# A nanobody against the cytotoxic repressor of a toxin-antitoxin system

An aspartate sits midway along a helix of the target, a cytotoxic translational repressor from a toxin-antitoxin stability system. Arginines and valines precede it, while glutamates, a glutamine and a loop follow. The binder is a nanobody modelled against this stretch.

Target sequence: MNKINWTSKATKQARKLDRPVRVAIVDAVEQLAEMPDCQNVKALTNHLYGYRLRVGNYRVLFDWDGSIKIVEIQEVRKRDERTY

Starting nanobody: QVQLVETGGGLVQPGGSLKLSCAASGSISSLLRMGWYRQAPGKQRELVATMYRSGLIISEDSVKGRFTISRDNAKNTVYLQMNSLKPEDTAVYYCNAREPGGNGQEYWGQGTQVTVSS

In silico complex, binder last:
């Protein structure tokens, strides 16, 4: 199981969301402990971050290091923003 | 499959304290999260506090500093310590739990009444 680490940036972005949306996002992020066996994840090419998790109208950008079993949550952004 | 039983509700004066307990019929360490929602008359059910198996907590801003969620995995129980209670905290408090997975089951208790009144 991977350890889930939240960056300060991602934490602040999530705390701005309405409570139901924040619960939905954290529910999905907590399941990334099962990487690489996860739904709604895509690997990103030519990008600052390695992966994107889709949660409704939001994207969670994260990095995963399978050798040390760490997932690092980098950003939480709404799809209609200039993000992936 | 998982049954949730709340205890600890009651009538209390403003400024008082109550501790709610929610016992689960199975291991809570395998659940994604357990926590508390509440519903006042004429209002929609709202999150009070929930704790993920990782230890992460999400709670309502209006209860921060007054309510503390905790758990005892050996007893398969989650608690809500409620301090400095106000009349606006009057509601039915529901225990809630969710299994991991995209299609994870969500469970609700029957609720326990909390009434804060002079």
């Amino acid at each position: 199981m991977n350890k889930i680490n939240w960056t300060s940036k991602a934490t602040k972005q999530a705390r701005k969301l309405d409570r139901p949306v924040r619960v939905a996002i954290v529910d999905a992020v907590e399941q990334l402990a099962e990487m690489p066996d996860c739904q709604n994840v895509k690997a990103l090419t030519n990008h600052l971050y390695g992966y994107r998790l889709r949660v409704g109208n939001y994207r969670v950008l994260f990095d995963w290091d399978g050798s040390i079993k760490i997932v690092e949550i980098q950003e939480v952004r709404k799809r209609d923003e200039r993000t992936y | 499959q998982v049954q949730l039983v709340e205890t600890g509700g009651g009538l209390v004066q403003p400024g008082g304290s109550l501790k709610l307990s929610c016992a689960a019929s199975g291991s809570i360490s395998s659940l994604l999260r357990m926590g508390w929602y509440r519903q006042a008359p004429g209002k929609q059910r709202e999150l009070v506090a929930t704790m993920y198996r990782s230890g992460l907590i999400i709670s309502e801003d209006s209860v921060k500093g007054r309510f503390t969620i905790s758990r005892d995995n050996a007893k398969n129980t989650v608690y809500l310590q409620m301090n400095s209670l106000k009349p606006e905290d009057t509601a039915v408090y529901y225990c809630n739990a969710r299994e991991p997975g995209g299609n994870g089951q969500e469970y609700w208790g029957q609720g326990t009444q909390v009434t804060v009144s002079s």

Every structure and effect described here is computed, not measured. Numbering runs sequentially along each chain, without an antibody numbering scheme. Each trial makes one or more mutations in the template, the best nanobody so far, and is judged against it.

## CDR3 and CDR1, along the helix and loop

Trial 1 makes G102Y+N103S+Q105E in CDR3. The backbone of G102 hydrogen-bonds to target Q31, while N103 and Q105 have no lasting contact. Swapping in these residues is predicted to make a stronger binder, which becomes the template. Y102 lies against Q39 and N40 in the target's loop, and S103 and E105 still find no partner. The ring's added surface may help, but the mutations arrive together and none can claim the gain.

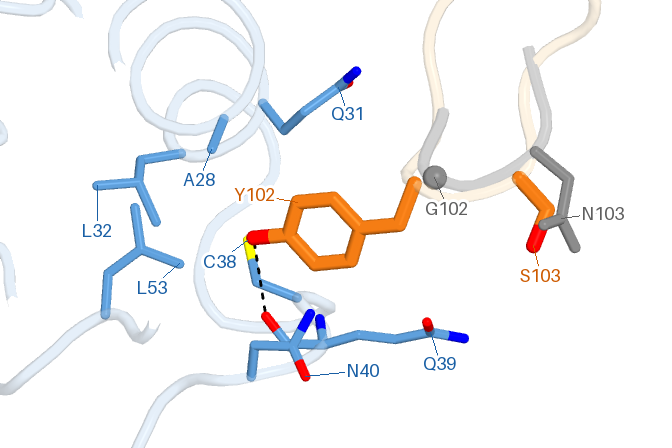
G102Y and N103S near target Q31, Q39 and N40, with old side chains gray, new ones orange and target residues blue. Dashes in these pictures mark polar contacts in a single prediction; a bond that most other predictions lack is treated as absent in the text.

Trial 2 makes R33W in CDR1, replacing an arginine that rests against the aspartate, target D27, and forms a salt bridge with it. The variant shows far poorer predicted binding and is dropped. It has no reliable modelled placement. Tryptophan is bulky and neutral, so the lost charge pairing is a likely cause.

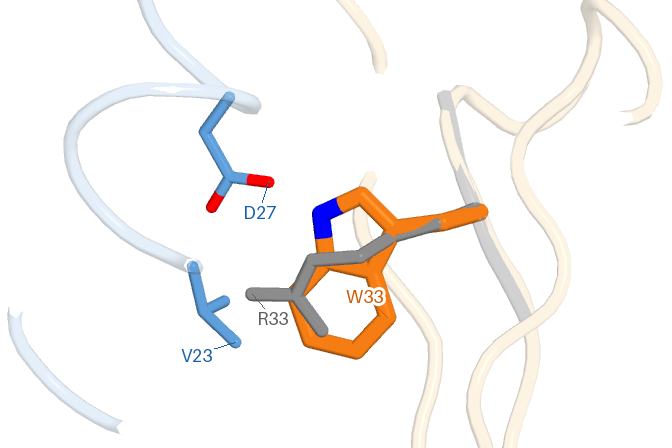
R33W overlaid on the template's pose, beside target V23 and D27.

Trial 3 makes Y102N, exchanging the ring that lies on target Q39 and N40. Recognition of the target is expected to improve, and the mutation is kept. N102 sits against Q39 and hydrogen-bonds to it. An amide can both donate and accept hydrogen bonds, which plausibly suits this polar loop.

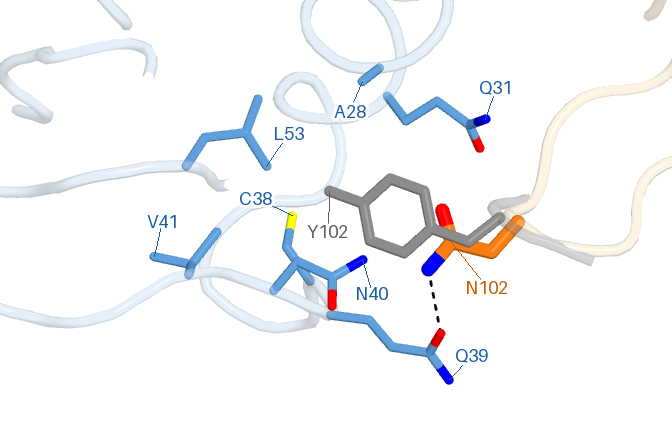
Y102N near target C38, Q39 and N40.

Trial 4 makes L32K in CDR1, where the leucine leans on target D27. With L32K, predicted binding weakens sharply, so the leucine stays. No dependable pose emerges. A positive charge beside an aspartate looks attractive, but binder R33 and R98 already pair with D27, and this position probably needs leucine's nonpolar packing more.

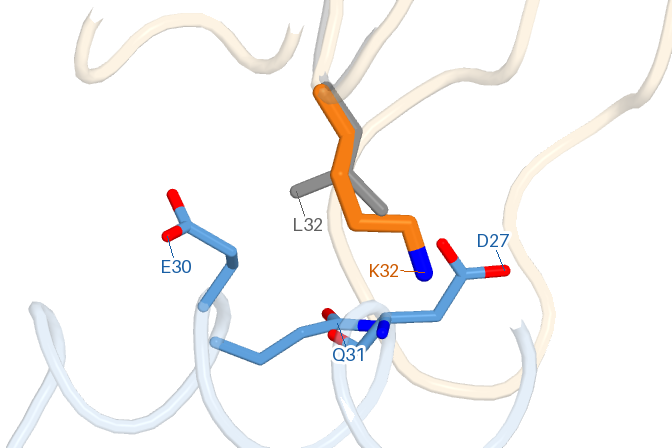
L32K overlaid on the template's pose, beside target D27, E30 and Q31.

## CDR2 and the target's valines

Trial 5 makes L56I in CDR2, at a leucine that only grazes target V26 and E30. The L56I form is predicted to perform worse than the template and is set aside. The isoleucine brushes the same residues, along with target W6. These faint contacts do not explain the decline.

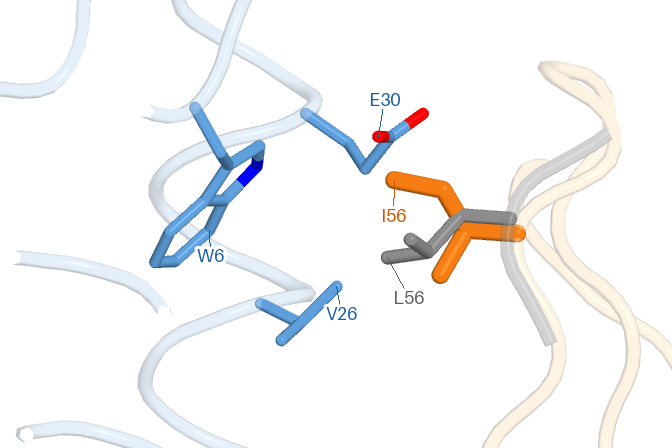
L56I near target W6, V26 and E30.

Trial 6 makes I58L+N102Y. I58 covers target R22, V23 and V26, while N102 hydrogen-bonds to target Q39. The pair yields a stronger binder in the prediction and is carried forward. L58 sits on V23 and V26, and Y102 on Q39. Binder E60 gains packing against target R19, while binder Y52 loses a hydrogen bond to the backbone of V23.

This design differs from that of trial 1 only by I58L, so the leucine earns the credit for the advance over it. Branching farther from the backbone may let it fit the valines better.

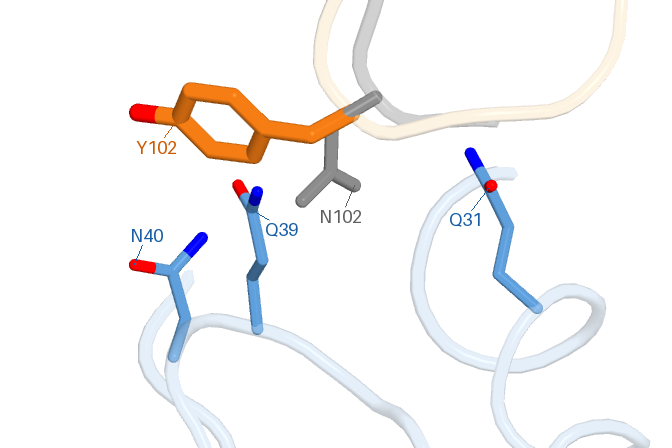
N102Y near target Q31, Q39 and N40.

Trial 7 makes Y52I+L58Y+Y102N. Y52 spans target V26, D27 and E30 and hydrogen-bonds to D27, L58 covers the valines, and Y102 touches target Q39. This variant shows much poorer predicted binding and is discarded. The nanobody moves to another surface, with I52 on target I70 and E72, Y58 on I70, and N102 against target Y51, hydrogen-bonding through the backbone. Disrupting CDR2's fit to the helix may be responsible, though this trial cannot separate the mutations.

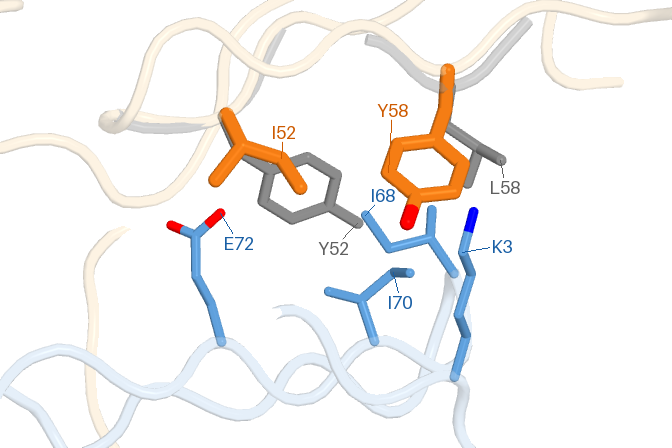
Y52I and L58Y near target I68, I70 and E72, with the template overlaid on the variant's pose.

## Charged and polar positions facing the site

Trial 8 makes E99L in CDR3, at a glutamate with no persistent target contact. Recognition is predicted to improve, and L99 joins the template. The leucine has no steady partner either, but binder E46 gains a salt bridge with target R19, and Y102 now also lies against target C38. The effect appears indirect. Removing a negative charge may ease the approach to an acidic helix, or the leucine may settle CDR3's shape.

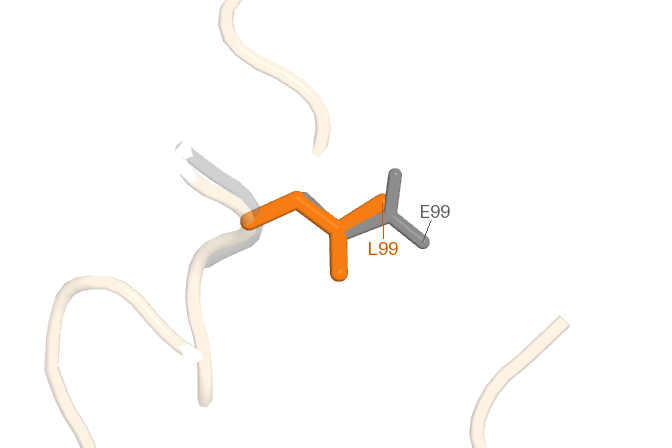
E99L, with no target residue close enough to be drawn.

Trial 9 makes R33Y, at the arginine salt-bridged to target D27. With R33Y, modelled binding weakens greatly, and the arginine is retained. The variant cannot be placed with confidence. Tyrosine can donate a hydrogen bond but, like tryptophan, has no positive charge, which suggests that the ionic pairing matters here.

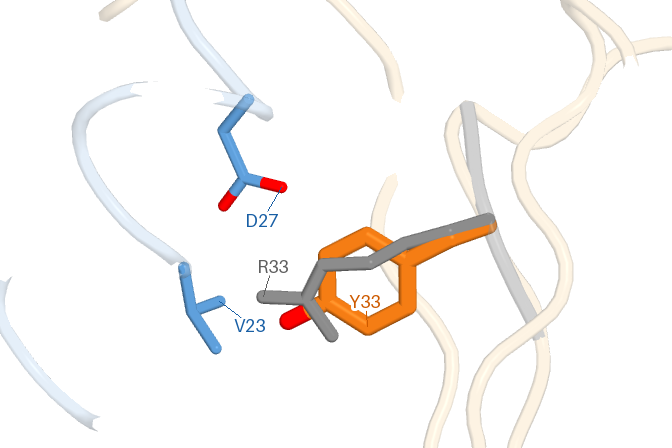
R33Y overlaid on the template's pose, beside target V23 and D27.

Trial 10 makes L58I+Y102S. L58 rests on target V23 and V26, while Y102 lies along target C38 and Q39 and hydrogen-bonds to the backbone of Q39. This form is expected to perform worse than the template and is not adopted.

I58 still covers both valines, and S102 hydrogen-bonds to Q39 without the ring's packing. Binder L47 meets target R19 and Y52 regains its bond to the V23 backbone, but the salt bridge from binder E46 to R19 disappears. The result agrees with the earlier preference for leucine at 58, though the smaller serine may share the blame.

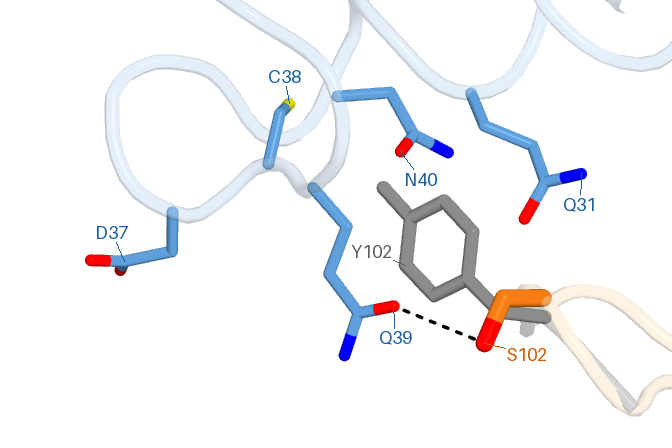
Y102S near target C38, Q39 and N40.

Trial 11 makes Y52V, replacing the tyrosine that spans target V26, D27 and E30. Swapping in valine leaves a far weaker binder by prediction, so the template stands. The pose changes, bringing V52 against target E72. Valine has neither the ring's reach nor a hydroxyl for D27, and probably cannot hold CDR2 on the helix.

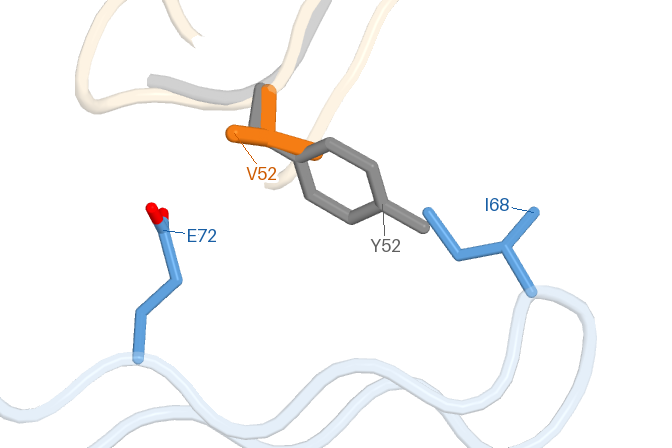
Y52V near target I68 and E72, with the template overlaid on the variant's pose.

## The ring of side chains around target D27

Trial 12 makes R98Y in CDR3, where the arginine presses against target D27 and forms a salt bridge. The variant shows far poorer computed binding and is rejected. Y98 still touches D27 but cannot pair with its charge.

Binder L32 and P100 pick up contacts with target E30 and Q31, respectively. However, R33 loses its packing on D27, binder R53 its salt bridge to target E34, and binder G101 its backbone bond to Q31. R98 thus seems to position its neighbours as well as supply charge.

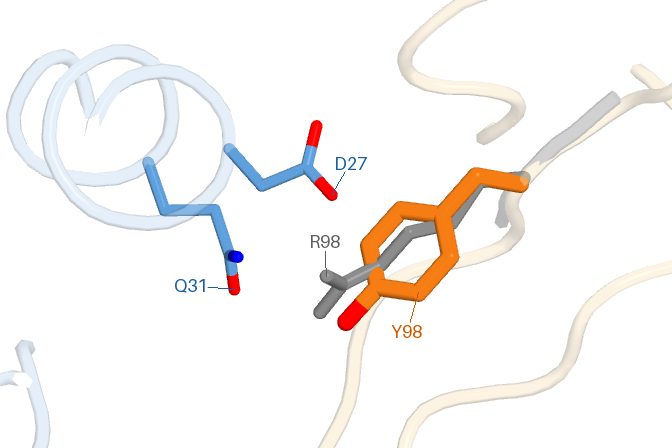
R98Y beside target D27 and Q31.

Trial 13 makes Y52F+Y102G. Y52 lies across the helix and hydrogen-bonds to target D27, and Y102 rests on target C38 and Q39. Recognition is predicted to deteriorate severely, and neither mutation is kept. The nanobody relocates, with F52 on target I68 and I70 and G102 just skimming target Y51. Losing the hydroxyl at 52, the side chain at 102, or both could account for this.

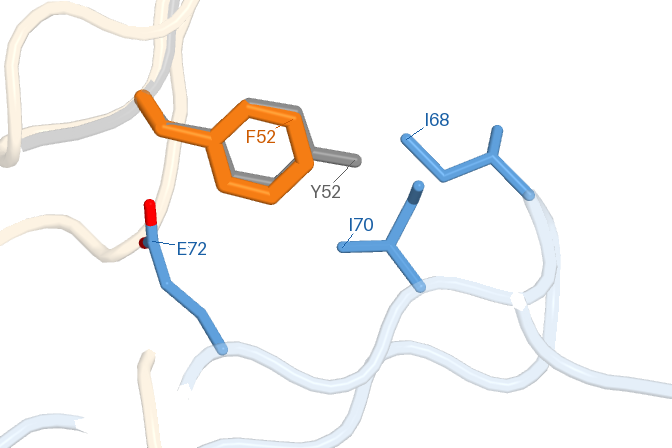
Y52F near target I68, I70 and E72, with the template overlaid on the variant's pose.

Trial 14 makes L32P, at a leucine that now contacts target D27 and Q31. With L32P, predicted binding weakens greatly, and the template is unchanged. P32 keeps no stable contact, binder R53 loses its salt bridge to target E34, and binder E106 ends up near the like-charged D27. As with lysine, leucine's packing is probably missed, and proline may also distort CDR1.

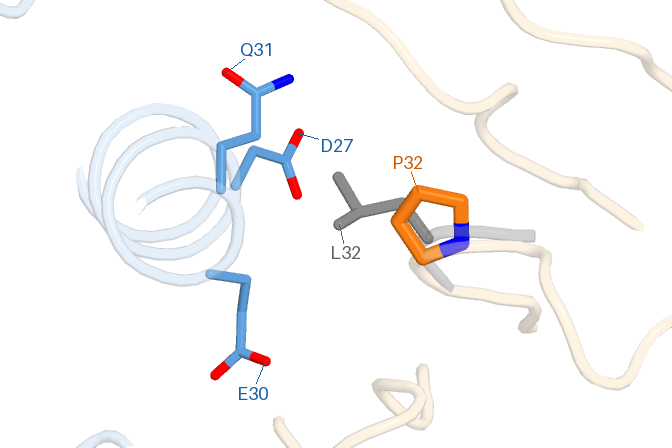
L32P near target D27, E30 and Q31.

Trial 15 makes Y52I alone, removing the ring that covers target V26, D27 and E30. This form is predicted to perform far worse than the template and is dropped. The nanobody again shifts, placing I52 on target I68, I70 and E72. This mutation from trial 7 is therefore enough to displace the current template, suggesting that nonpolar bulk cannot stand in for tyrosine.

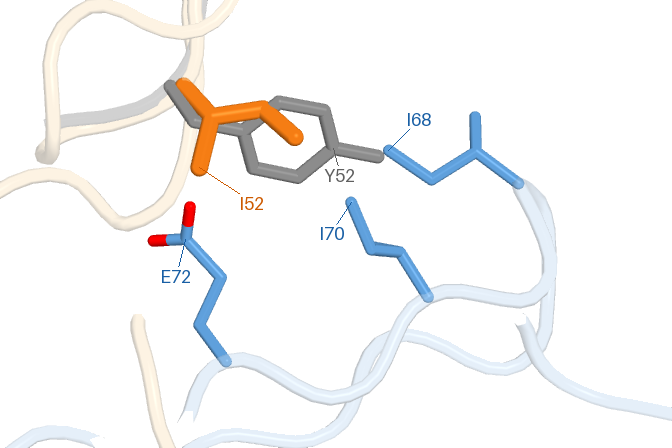
Y52I near target I68, I70 and E72, with the template overlaid on the variant's pose.

Trial 16 makes Y52F alone, keeping the ring but removing the hydroxyl that bonds to target D27. The swap is predicted to leave a much weaker binder and is not kept. No trustworthy pose is found. Every replacement tried at 52 lacks this hydroxyl, and phenylalanine lacks nothing else, so the hydrogen bond is very likely central.

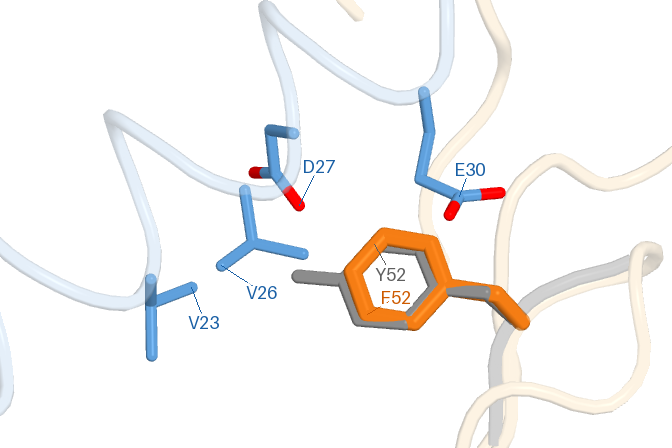
Y52F overlaid on the template's pose, beside target V23, V26, D27 and E30.

## What the target wants from a binder

The best design comes from trial 8 and carries I58L+E99L+G102Y+N103S+Q105E. It is predicted to bind far better than the starting nanobody, with a confidently modelled interface.

Final nanobody: QVQLVETGGGLVQPGGSLKLSCAASGSISSLLRMGWYRQAPGKQRELVATMYRSGLILSEDSVKGRFTISRDNAKNTVYLQMNSLKPEDTAVYYCNARLPGYSGEEYWGQGTQVTVSS

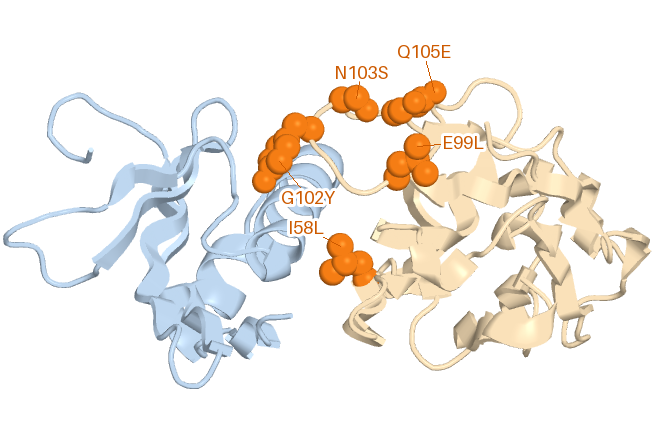
The final complex, with the target pale blue, the binder pale orange and side chains that differ from the start as orange spheres.

The predictions favor a binder built around target D27, with arginines at 33 and 98 to pair with its charge, tyrosine at 52 to donate a hydrogen bond, and leucine at 32 to pack alongside. They prefer leucine to isoleucine at 58, over target V23 and V26, and also at the more peripheral 56. Leucine outperforms glutamate at 99 without a steady contact of its own.

Position 102, facing the target's loop, is more flexible. The best design has tyrosine there, though asparagine does better in the one direct comparison. Around the edges, binder E46 and E60 pair with target R19, R53 pairs with target E34, S54 bonds to target E30, and the G101 backbone bonds to target Q31, but none of these binder positions is tested by mutation.

The predictions argue most strongly against aromatic replacements for R33 or R98, lysine or proline at 32, and any loss of the Y52 hydroxyl.